Client: The target is a nitroreductase family deazaflavin-dependent oxidoreductase from a Gammaproteobacteria bacterium.

Target sequence: MHMMISMLTITVTKMKLPEPLFVIINPVMRLVLSSPLHFVASRSLLLMRYRGRRSGIWRTTPLRYVEDGDVFRCFSSRNTQWWRNLEDGAQVTLTVRGKRVDCEAAVVTDQARARALLAAYLEQFPQDAAYHEVSLTPNRQPDPASLERAAANSVVVEARP

Starting minibinder: EEFDLEEYLEAVSEVDFDPEELQEKVEDFIEEHGGEPTLEQLITFIDDFLLKQSYKNPGFYAD

Structure prediction before any mutation:
């Protein structure tokens, strides 16, 4: 087992990465990230590429998602800003499980629907509850009172291919 | 069920985060696990770091 890091150091030199990522991905990290070609650890995060509504600059943000048929649902706090670029709908590119999917994304405006989607999301990913200021019960389920308050300060985005 | 590592790394390189911070946190994580975290533990840690960036950076995404 101590050989894992030494072997990672030896094999990383042949991998080609973008220059900024190469700087921070030292030999250990590069081998770790390159070893999981068949690994499925990122099944619950996607990367969303969107265009800044004022600057026109493309940006990418990592998001937890819930998949429902062809729809990808993503979640944030109203304190963040990325979702504001999508308020009127926008074309985005998702990287989901290593594959690019072009989508149209928009903020969910129906408050009751957004609340129900947030509830289902935090039931599935209770580790994210703190980002939304939602308390968990002893059974690791979202507390109804804090969820009701959090819905007002949370955002749901749906992306459709 | 297929994970395209090169596409994933290209997309991650476009995320606005401090590369030195990620490297430091991964090194600390490896040390906390006796130098031998599992691959799943490391990838989960990196995913959690990345998710956190989407909640930390309101000014950069407000354009």
């Amino acid at each position: 087992m101590h050989m894992m890091i030494s072997m990672l150091t030896i094999t990383v030199t042949k991998m080609k990465l973008p220059e900024p990522l190469f700087v921070i991905i030292n030999p250990v990290m590069r081998l770790v990230l390159s070893s999981p070609l068949h690994f499925v650890a990122s099944r619950s995060l996607l990367l969303m590429r969107y265009r800044g509504r004022r600057s026109g600059i493309w940006r990418t943000t990592p998001l937890r998602y819930v998949e429902d048929g062809d729809v990808f649902r993503c979640f944030s706090s109203r304190n963040t800003q990325w979702w504001r670029n999508l308020e009127d709908g926008a074309q985005v590119t998702l990287t989901v499980r290593g594959k690019r999917v072009d989508c149209e994304a928009a903020v969910v405006t129906d408050q009751a629907r957004a609340r129900a989607l947030l509830a289902a999301y935090l039931e599935q990913f209770p580790q994210d509850a703190a980002y939304h200021e939602v308390s968990l019960t002893p059974n690791r389920q979202p507390d109804p009172a804090s969820l009701e308050r959090a819905a007002a300060n949370s955002v749901v985005v749906e992306a459709r291919p | 069920e297929e994970f395209d590592l090169e596409e994933y790394l290209e997309a991650v390189s476009e995320v606005d985060f401090d590369p030195e911070e990620l490297q430091e946190k991964v090194e600390d994580f490896i040390e906390e696990h006796g130098g031998e975290p599992t691959l799943e533990q490391l990838i989960t840690f990196i995913d959690d770091f990345l998710l956190k960036q989407s909640y930390k950076n309101p000014g950069f995404y407000a354009d």

Consultant: All structures and binding changes here are computed predictions, not measurements.

Client: What does the binder swap Ser54→Gly do? This third-helix serine touches target Pro62.

Consultant: It is expected to hurt badly, leaving no reliable placement for the binder. Glycine removes the side chain and may loosen the helix.

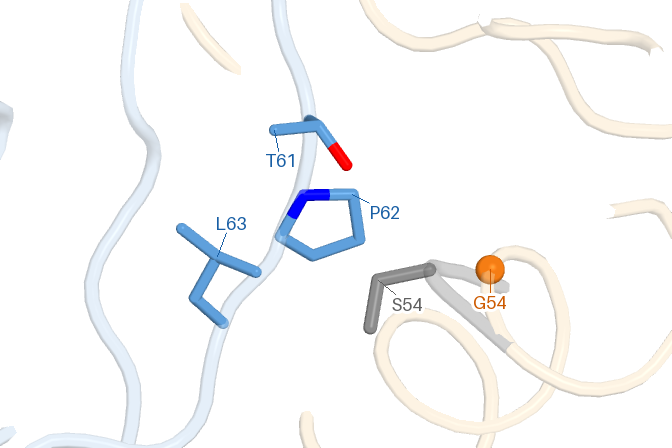
Ser54→Gly near target Thr61, Pro62 and Leu63, with old side chains gray, new ones orange and target residues blue. Only one of the repeated predictions is pictured each time, with dashes for its possible hydrogen bonds; the description keeps to bonds found in a majority of the models.

Client: And Pro37→Ala + Gly59→Glu? Neither loop residue has a lasting target contact.

Consultant: The pair is predicted to be neutral. Ala37 grazes target Val32 and Glu59 finds no partner, so neither seems to contribute much.

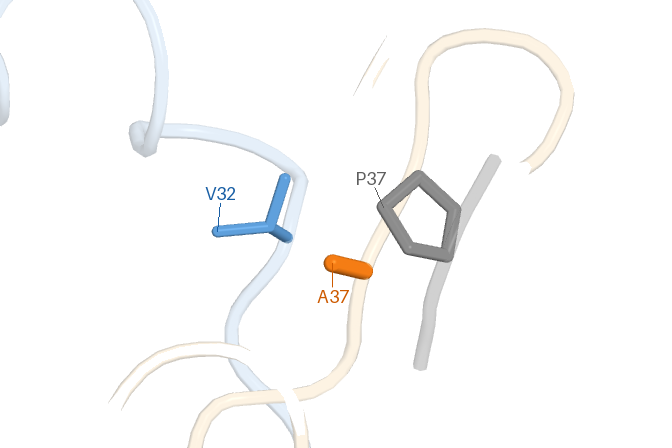
Pro37→Ala near target Val32.

Client: What about Gln23→Lys + Val26→Ile + Tyr55→Leu? Gln23 grazes target Val23 and Ile24, and Val26 is free. Tyr55 touches target Ser76, Ser77 and Tyr131 and hydrogen-bonds to His132.

Consultant: This variant is a poorer predicted binder. Lys23 meets target Val23, Ile26 reaches Ile24 and Pro27, and Leu55 keeps only Tyr131. The loss can't be assigned to one swap.

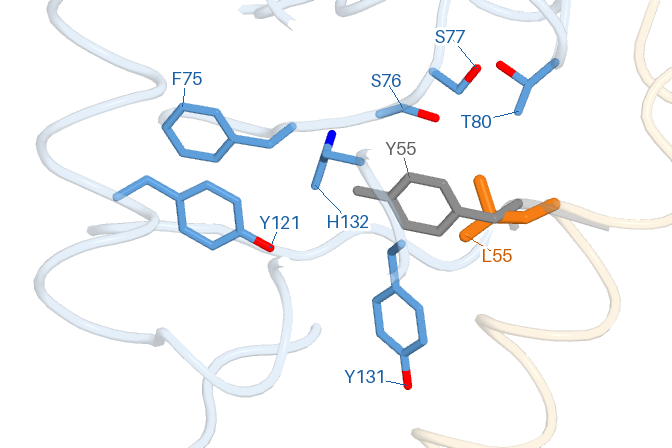
Tyr55→Leu near target Ser76, Tyr131 and His132.

Client: Leu50→Met? The leucine rests against target Pro62.

Consultant: Predicted binding is about unchanged. The binder shifts and methionine meets target Phe39 instead, apparently trading one hydrophobic contact for another.

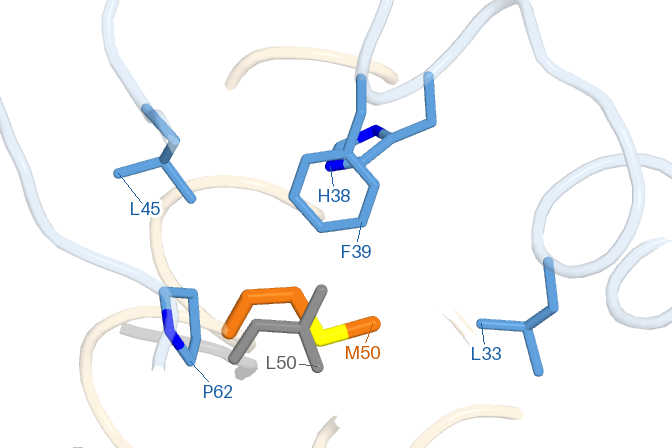
Leu50→Met near target Phe39 and Pro62.

Client: Lys52→Leu, where the lysine brushes target Tyr131?

Consultant: That is predicted to be neutral. Leucine settles against Tyr131, but the binder moves and loses contacts with target Pro18, Arg59 and Thr61, perhaps cancelling any gain.

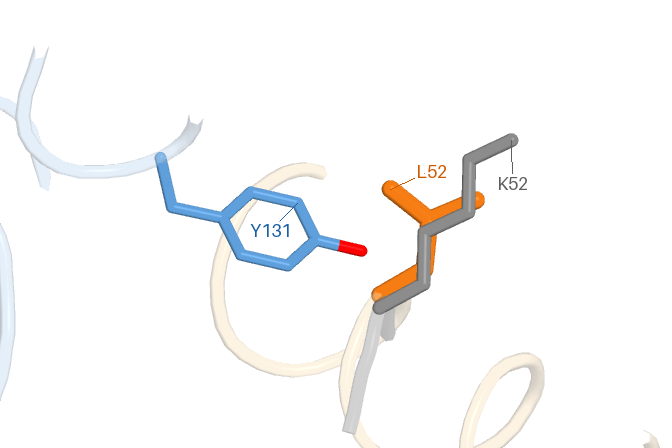
Lys52→Leu beside target Tyr131.

Client: Glu36→Lys? This loop glutamate has no stable partner on the target.

Consultant: The swap is expected to help, and gives the new running best. Lys36 has no partner either, so its contacts don't explain the gain. Elsewhere, binder Ser13 and Phe17 reach target Pro20, and binder Glu14 pairs with target Arg100.

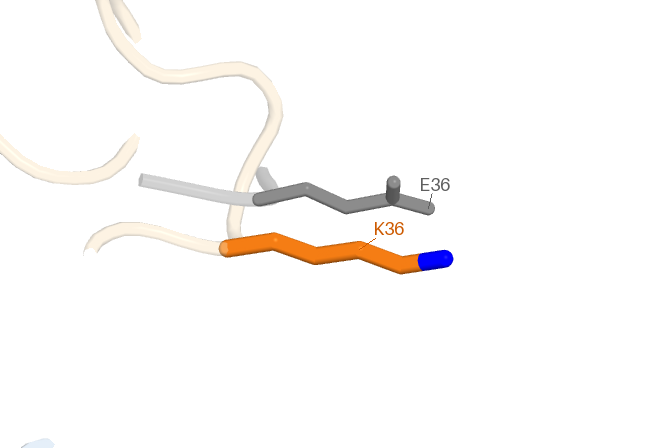
The Glu36→Lys site, with no target residue nearby.

Client: Tyr8→Leu + Glu14→Asp + Ala62→Val? On the target, Tyr8 touches Arg43 and Ala62 touches Gln81, while Glu14 forms salt bridges with Arg49 and Arg100 and hydrogen-bonds to Thr60.

Consultant: Together they are predicted to strengthen binding, and all are kept. The binder shifts, bringing Leu8 onto target Pro36 and Leu37 and Val62 onto Arg53 and Asn85, while Asp14 loses the salt bridges. New nonpolar contact may outweigh that loss, though no swap is isolated.

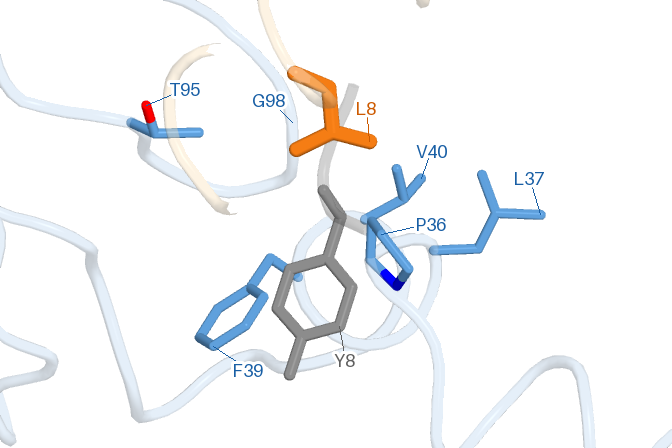
Tyr8→Leu near target Pro36 and Leu37.

Client: Thr38→Ile + Asp63→Ile? Thr38 skims target Val23; Asp63 touches target Arg54 and Ser55, hydrogen-bonding to the latter's backbone.

Consultant: This variant is a much poorer predicted binder. It docks differently, with Ile38 free and Ile63 against target Leu47 and Thr60. Either swap could be responsible.

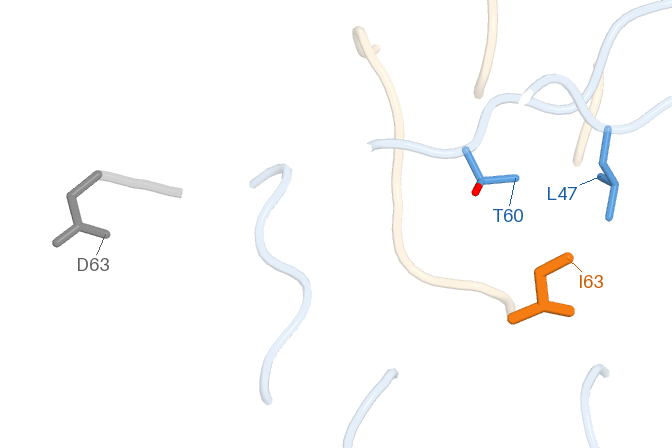
Asp63→Ile near target Leu47 and Thr60.

Client: Leu8→Tyr + Pro37→Ala + Tyr55→Glu? Leu8 lies on target Pro36 and Leu37, and binder Pro37 grazes target Val23 and Ile25. Tyr55 touches target Ser76 and Tyr131 and hydrogen-bonds to Phe75's backbone.

Consultant: These are expected to hurt considerably. Glu55 hydrogen-bonds to target Tyr131, Ala37 brushes Leu31 and Leu33, and Tyr8 only skims Leu47 and Gly98 as the binder shifts. Leaving the hydrophobic patch at target Pro36 is one plausible cost.

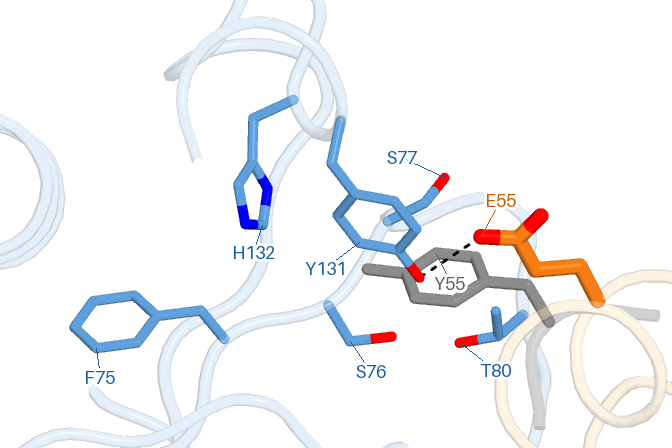
Tyr55→Glu near target Phe75, Ser76 and Tyr131.

Client: Tyr55→Val + Asp63→Leu? Tyr55 again starts against target Phe75, Ser76 and Tyr131, and Asp63 against Arg54 and Ser55.

Consultant: The pair is predicted to be beneficial and joins the running best. Val55 keeps only target Tyr131. Leu63 touches target Arg54, Gln81 and Arg84, and its backbone hydrogen-bonds to Ser55. Leucine may suit the nonpolar stems of those long side chains, and the tyrosine appears dispensable, but the credit can't be divided.

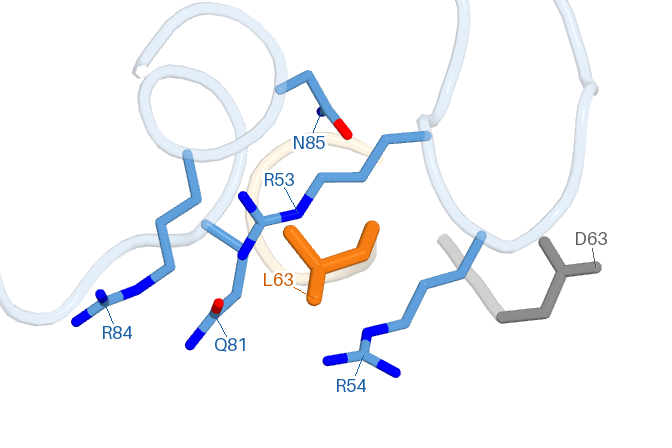
Asp63→Leu near target Arg54, Gln81 and Arg84.

Client: Tyr61→Pro? The tyrosine leans on target Thr80.

Consultant: Proline is predicted to weaken binding. It meets target Trp82 instead, and the binder shifts. Its rigid backbone may reshape the tail unfavorably.

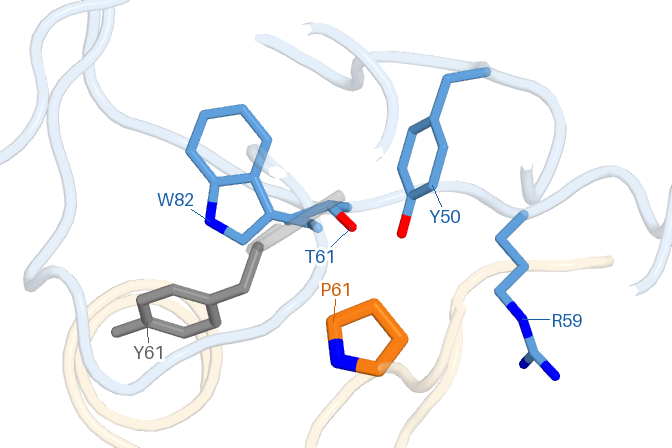
Tyr61→Pro near target Trp82.

Client: Leu22→Phe + Leu42→Met? Leu22 contacts target Ser34, and Leu42 contacts target Ile25 and Leu33.

Consultant: The pair is predicted to be strongly deleterious. The binder moves and neither replacement holds onto the target, suggesting that shape matters here as well as hydrophobicity.

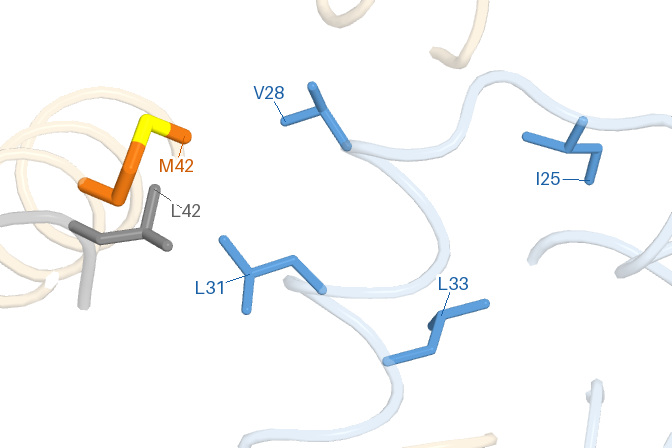
Leu42→Met near target Ile25 and Leu33.

Client: Asp47→Glu? The aspartate hydrogen-bonds to target His38, Ser42 and Ser44 and touches Leu45.

Consultant: That is expected to hurt severely, with no trustworthy docking found. The charge is unchanged, so the extra methylene probably pushes the carboxylate beyond its hydrogen-bonding position.

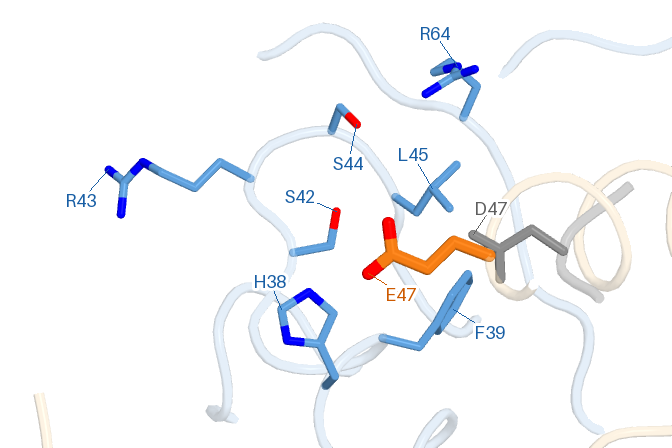
Asp47→Glu near target His38, Ser42 and Ser44.

Client: Leu50→Trp? By now the leucine touches target His38, Phe39 and Leu45.

Consultant: This variant is a better predicted binder and becomes the running best. Tryptophan keeps those partners and adds target Pro36 and Pro62. Its broad ring likely spans a hydrophobic surface that leucine and methionine only partly cover.

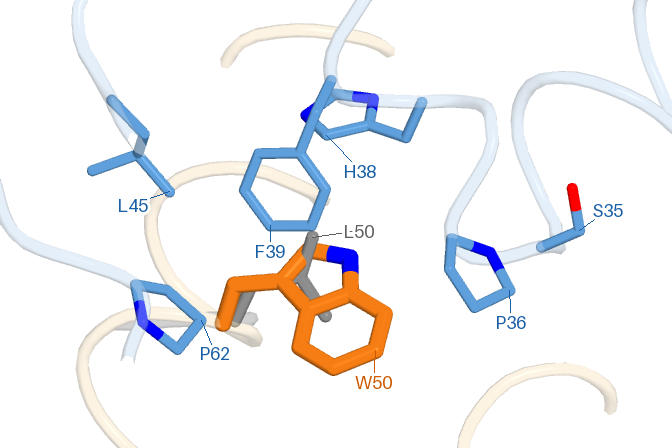
Leu50→Trp near target Pro36, His38, Phe39, Leu45 and Pro62.

Client: Phe3→Met + Leu22→Asn + Tyr61→Phe? Their respective target partners are Val40 and Gly98, Ser34 and Ser35, and Asn79 and Thr80.

Consultant: They are predicted to weaken binding greatly. In a shifted pose, Met3 lies along target Gly98 to Arg100, Asn22 hydrogen-bonds to Ser34's backbone, and Phe61 keeps only Thr80. The new contacts apparently don't compensate for lost packing, including binder Leu8 against target Leu37.

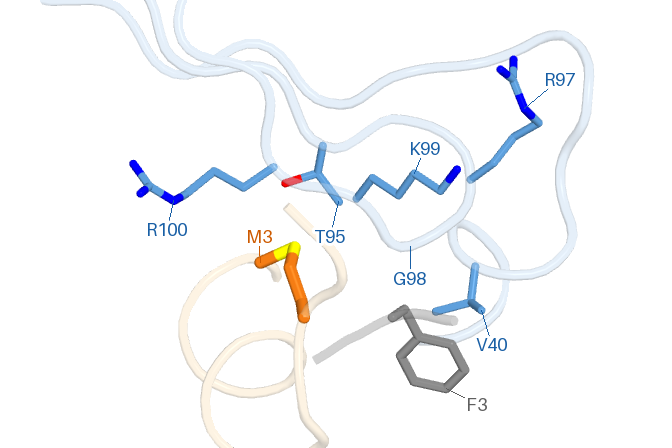
Phe3→Met near target Val40, Gly98 and Arg100.

Client: Lys36→Val + Ile43→Leu? Lys36 brushes target Phe22, and Ile43 sits against target Leu33, His38 and Ala41.

Consultant: The result is a far poorer predicted binder. Val36 has no partner, Leu43 loses target His38, and the binder slides. Altered branching at position 43 may spoil the fit, though losing the lysine could also matter.

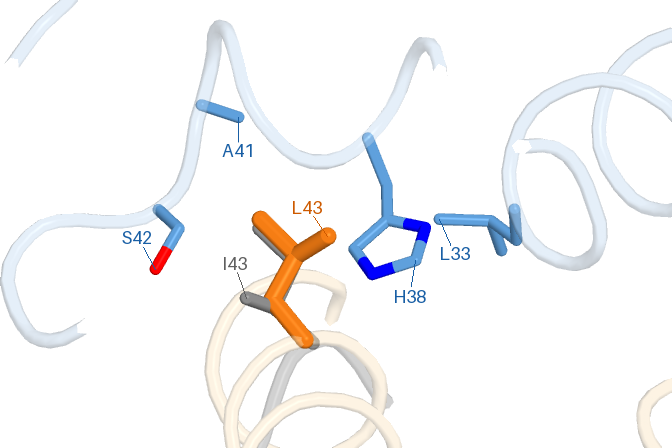
Ile43→Leu near target Leu33, His38 and Ala41.

Client: Val12→His + Phe17→Gln + Leu39→Ile? Val12 and Phe17 both touch target Pro36, while Leu39 touches target Val23 and Met29.

Consultant: This combination is predicted to be highly deleterious. The binder shifts, His12 and Gln17 lose contact, and Ile39 meets target Thr11 instead. Polar side chains are probably a poor match for the proline ring, though Ile39 may contribute.

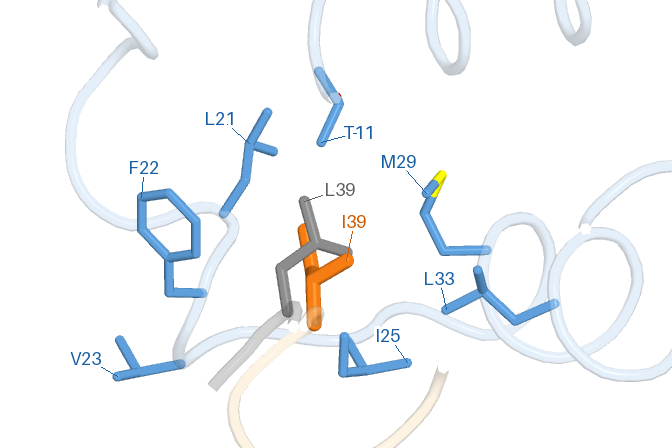
Leu39→Ile near target Thr11, Val23 and Met29.

Client: Ile43→Val + Ile46→Leu + Asp47→Asn? Both isoleucines touch target Leu33 and His38, Ile43 also meets Ala41, and Asp47 hydrogen-bonds to His38, Ser42 and Ser44.

Consultant: Conservative as they look, these are expected to hurt greatly. In the shifted complex, Val43 just grazes target Ala41, Leu46 grazes Val32, and Asn47 touches Leu45 without the hydrogen bonds. This helix face seems to need precise shape and chemistry.

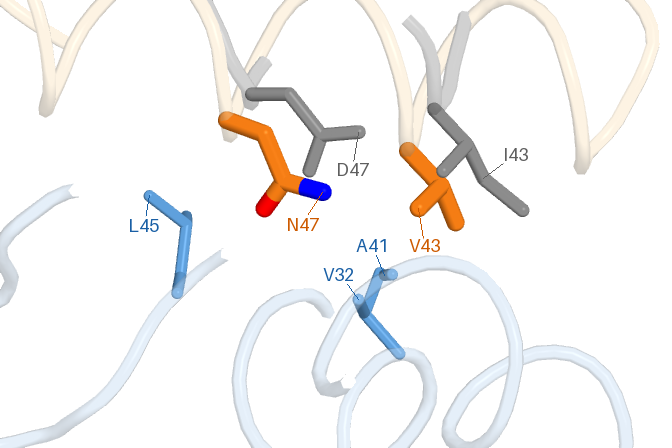
Asp47→Asn and Ile43→Val near target Val32, Ala41 and Leu45.

Client: Which design is best overall?

Consultant: The one carrying Tyr8→Leu + Glu14→Asp + Glu36→Lys + Leu50→Trp + Tyr55→Val + Ala62→Val + Asp63→Leu. It is a far better predicted binder than the start, with a confidently modelled interface.

Final sequence: EEFDLEELLEAVSDVDFDPEELQEKVEDFIEEHGGKPTLEQLITFIDDFWLKQSVKNPGFYVL

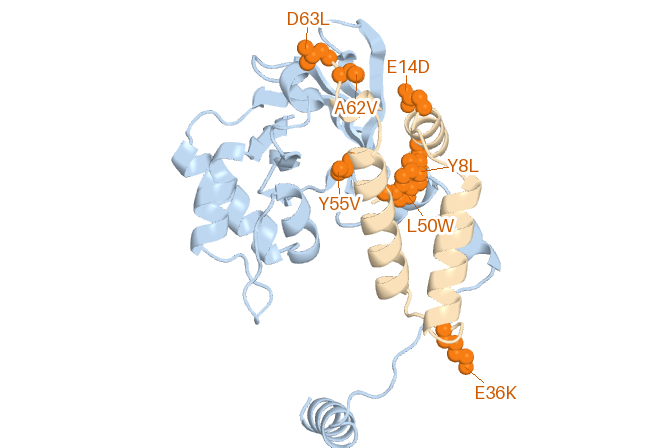
The whole final complex, target pale blue and binder pale orange, with changed side chains as orange spheres.

Client: So what does this target want?

Consultant: The predictions favor an interface built on the binder's third helix. Aliphatic Leu39, Leu42, Ile43 and Ile46 cover target Val23, Ile25, Met29, Leu33 and His38. Short, acidic Asp47 hydrogen-bonds to target His38, Ser42 and Ser44. A large aromatic at 50 spans target Pro36, Phe39, Leu45 and Pro62, and small, polar Ser54 bonds to Thr61 and Pro62's backbone.

Around that core, they favor hydrophobic binder residues at 8, 12 and 17, facing target Pro36, Leu37 and Val40, and Leu22 against Ser34 and Ser35. Valine suffices at 55, beside target Tyr131. In the tail, Tyr61 suits target Asn79 and Thr80, and Leu63 suits Arg84. Lysine is preferred at binder position 36, for unclear reasons.

The clearest things to avoid are glycine at 54, glutamate at 47 and proline at 61. Polar residues facing target Pro36 and reshaped aliphatics along the third helix also look risky, though that evidence comes from combined swaps.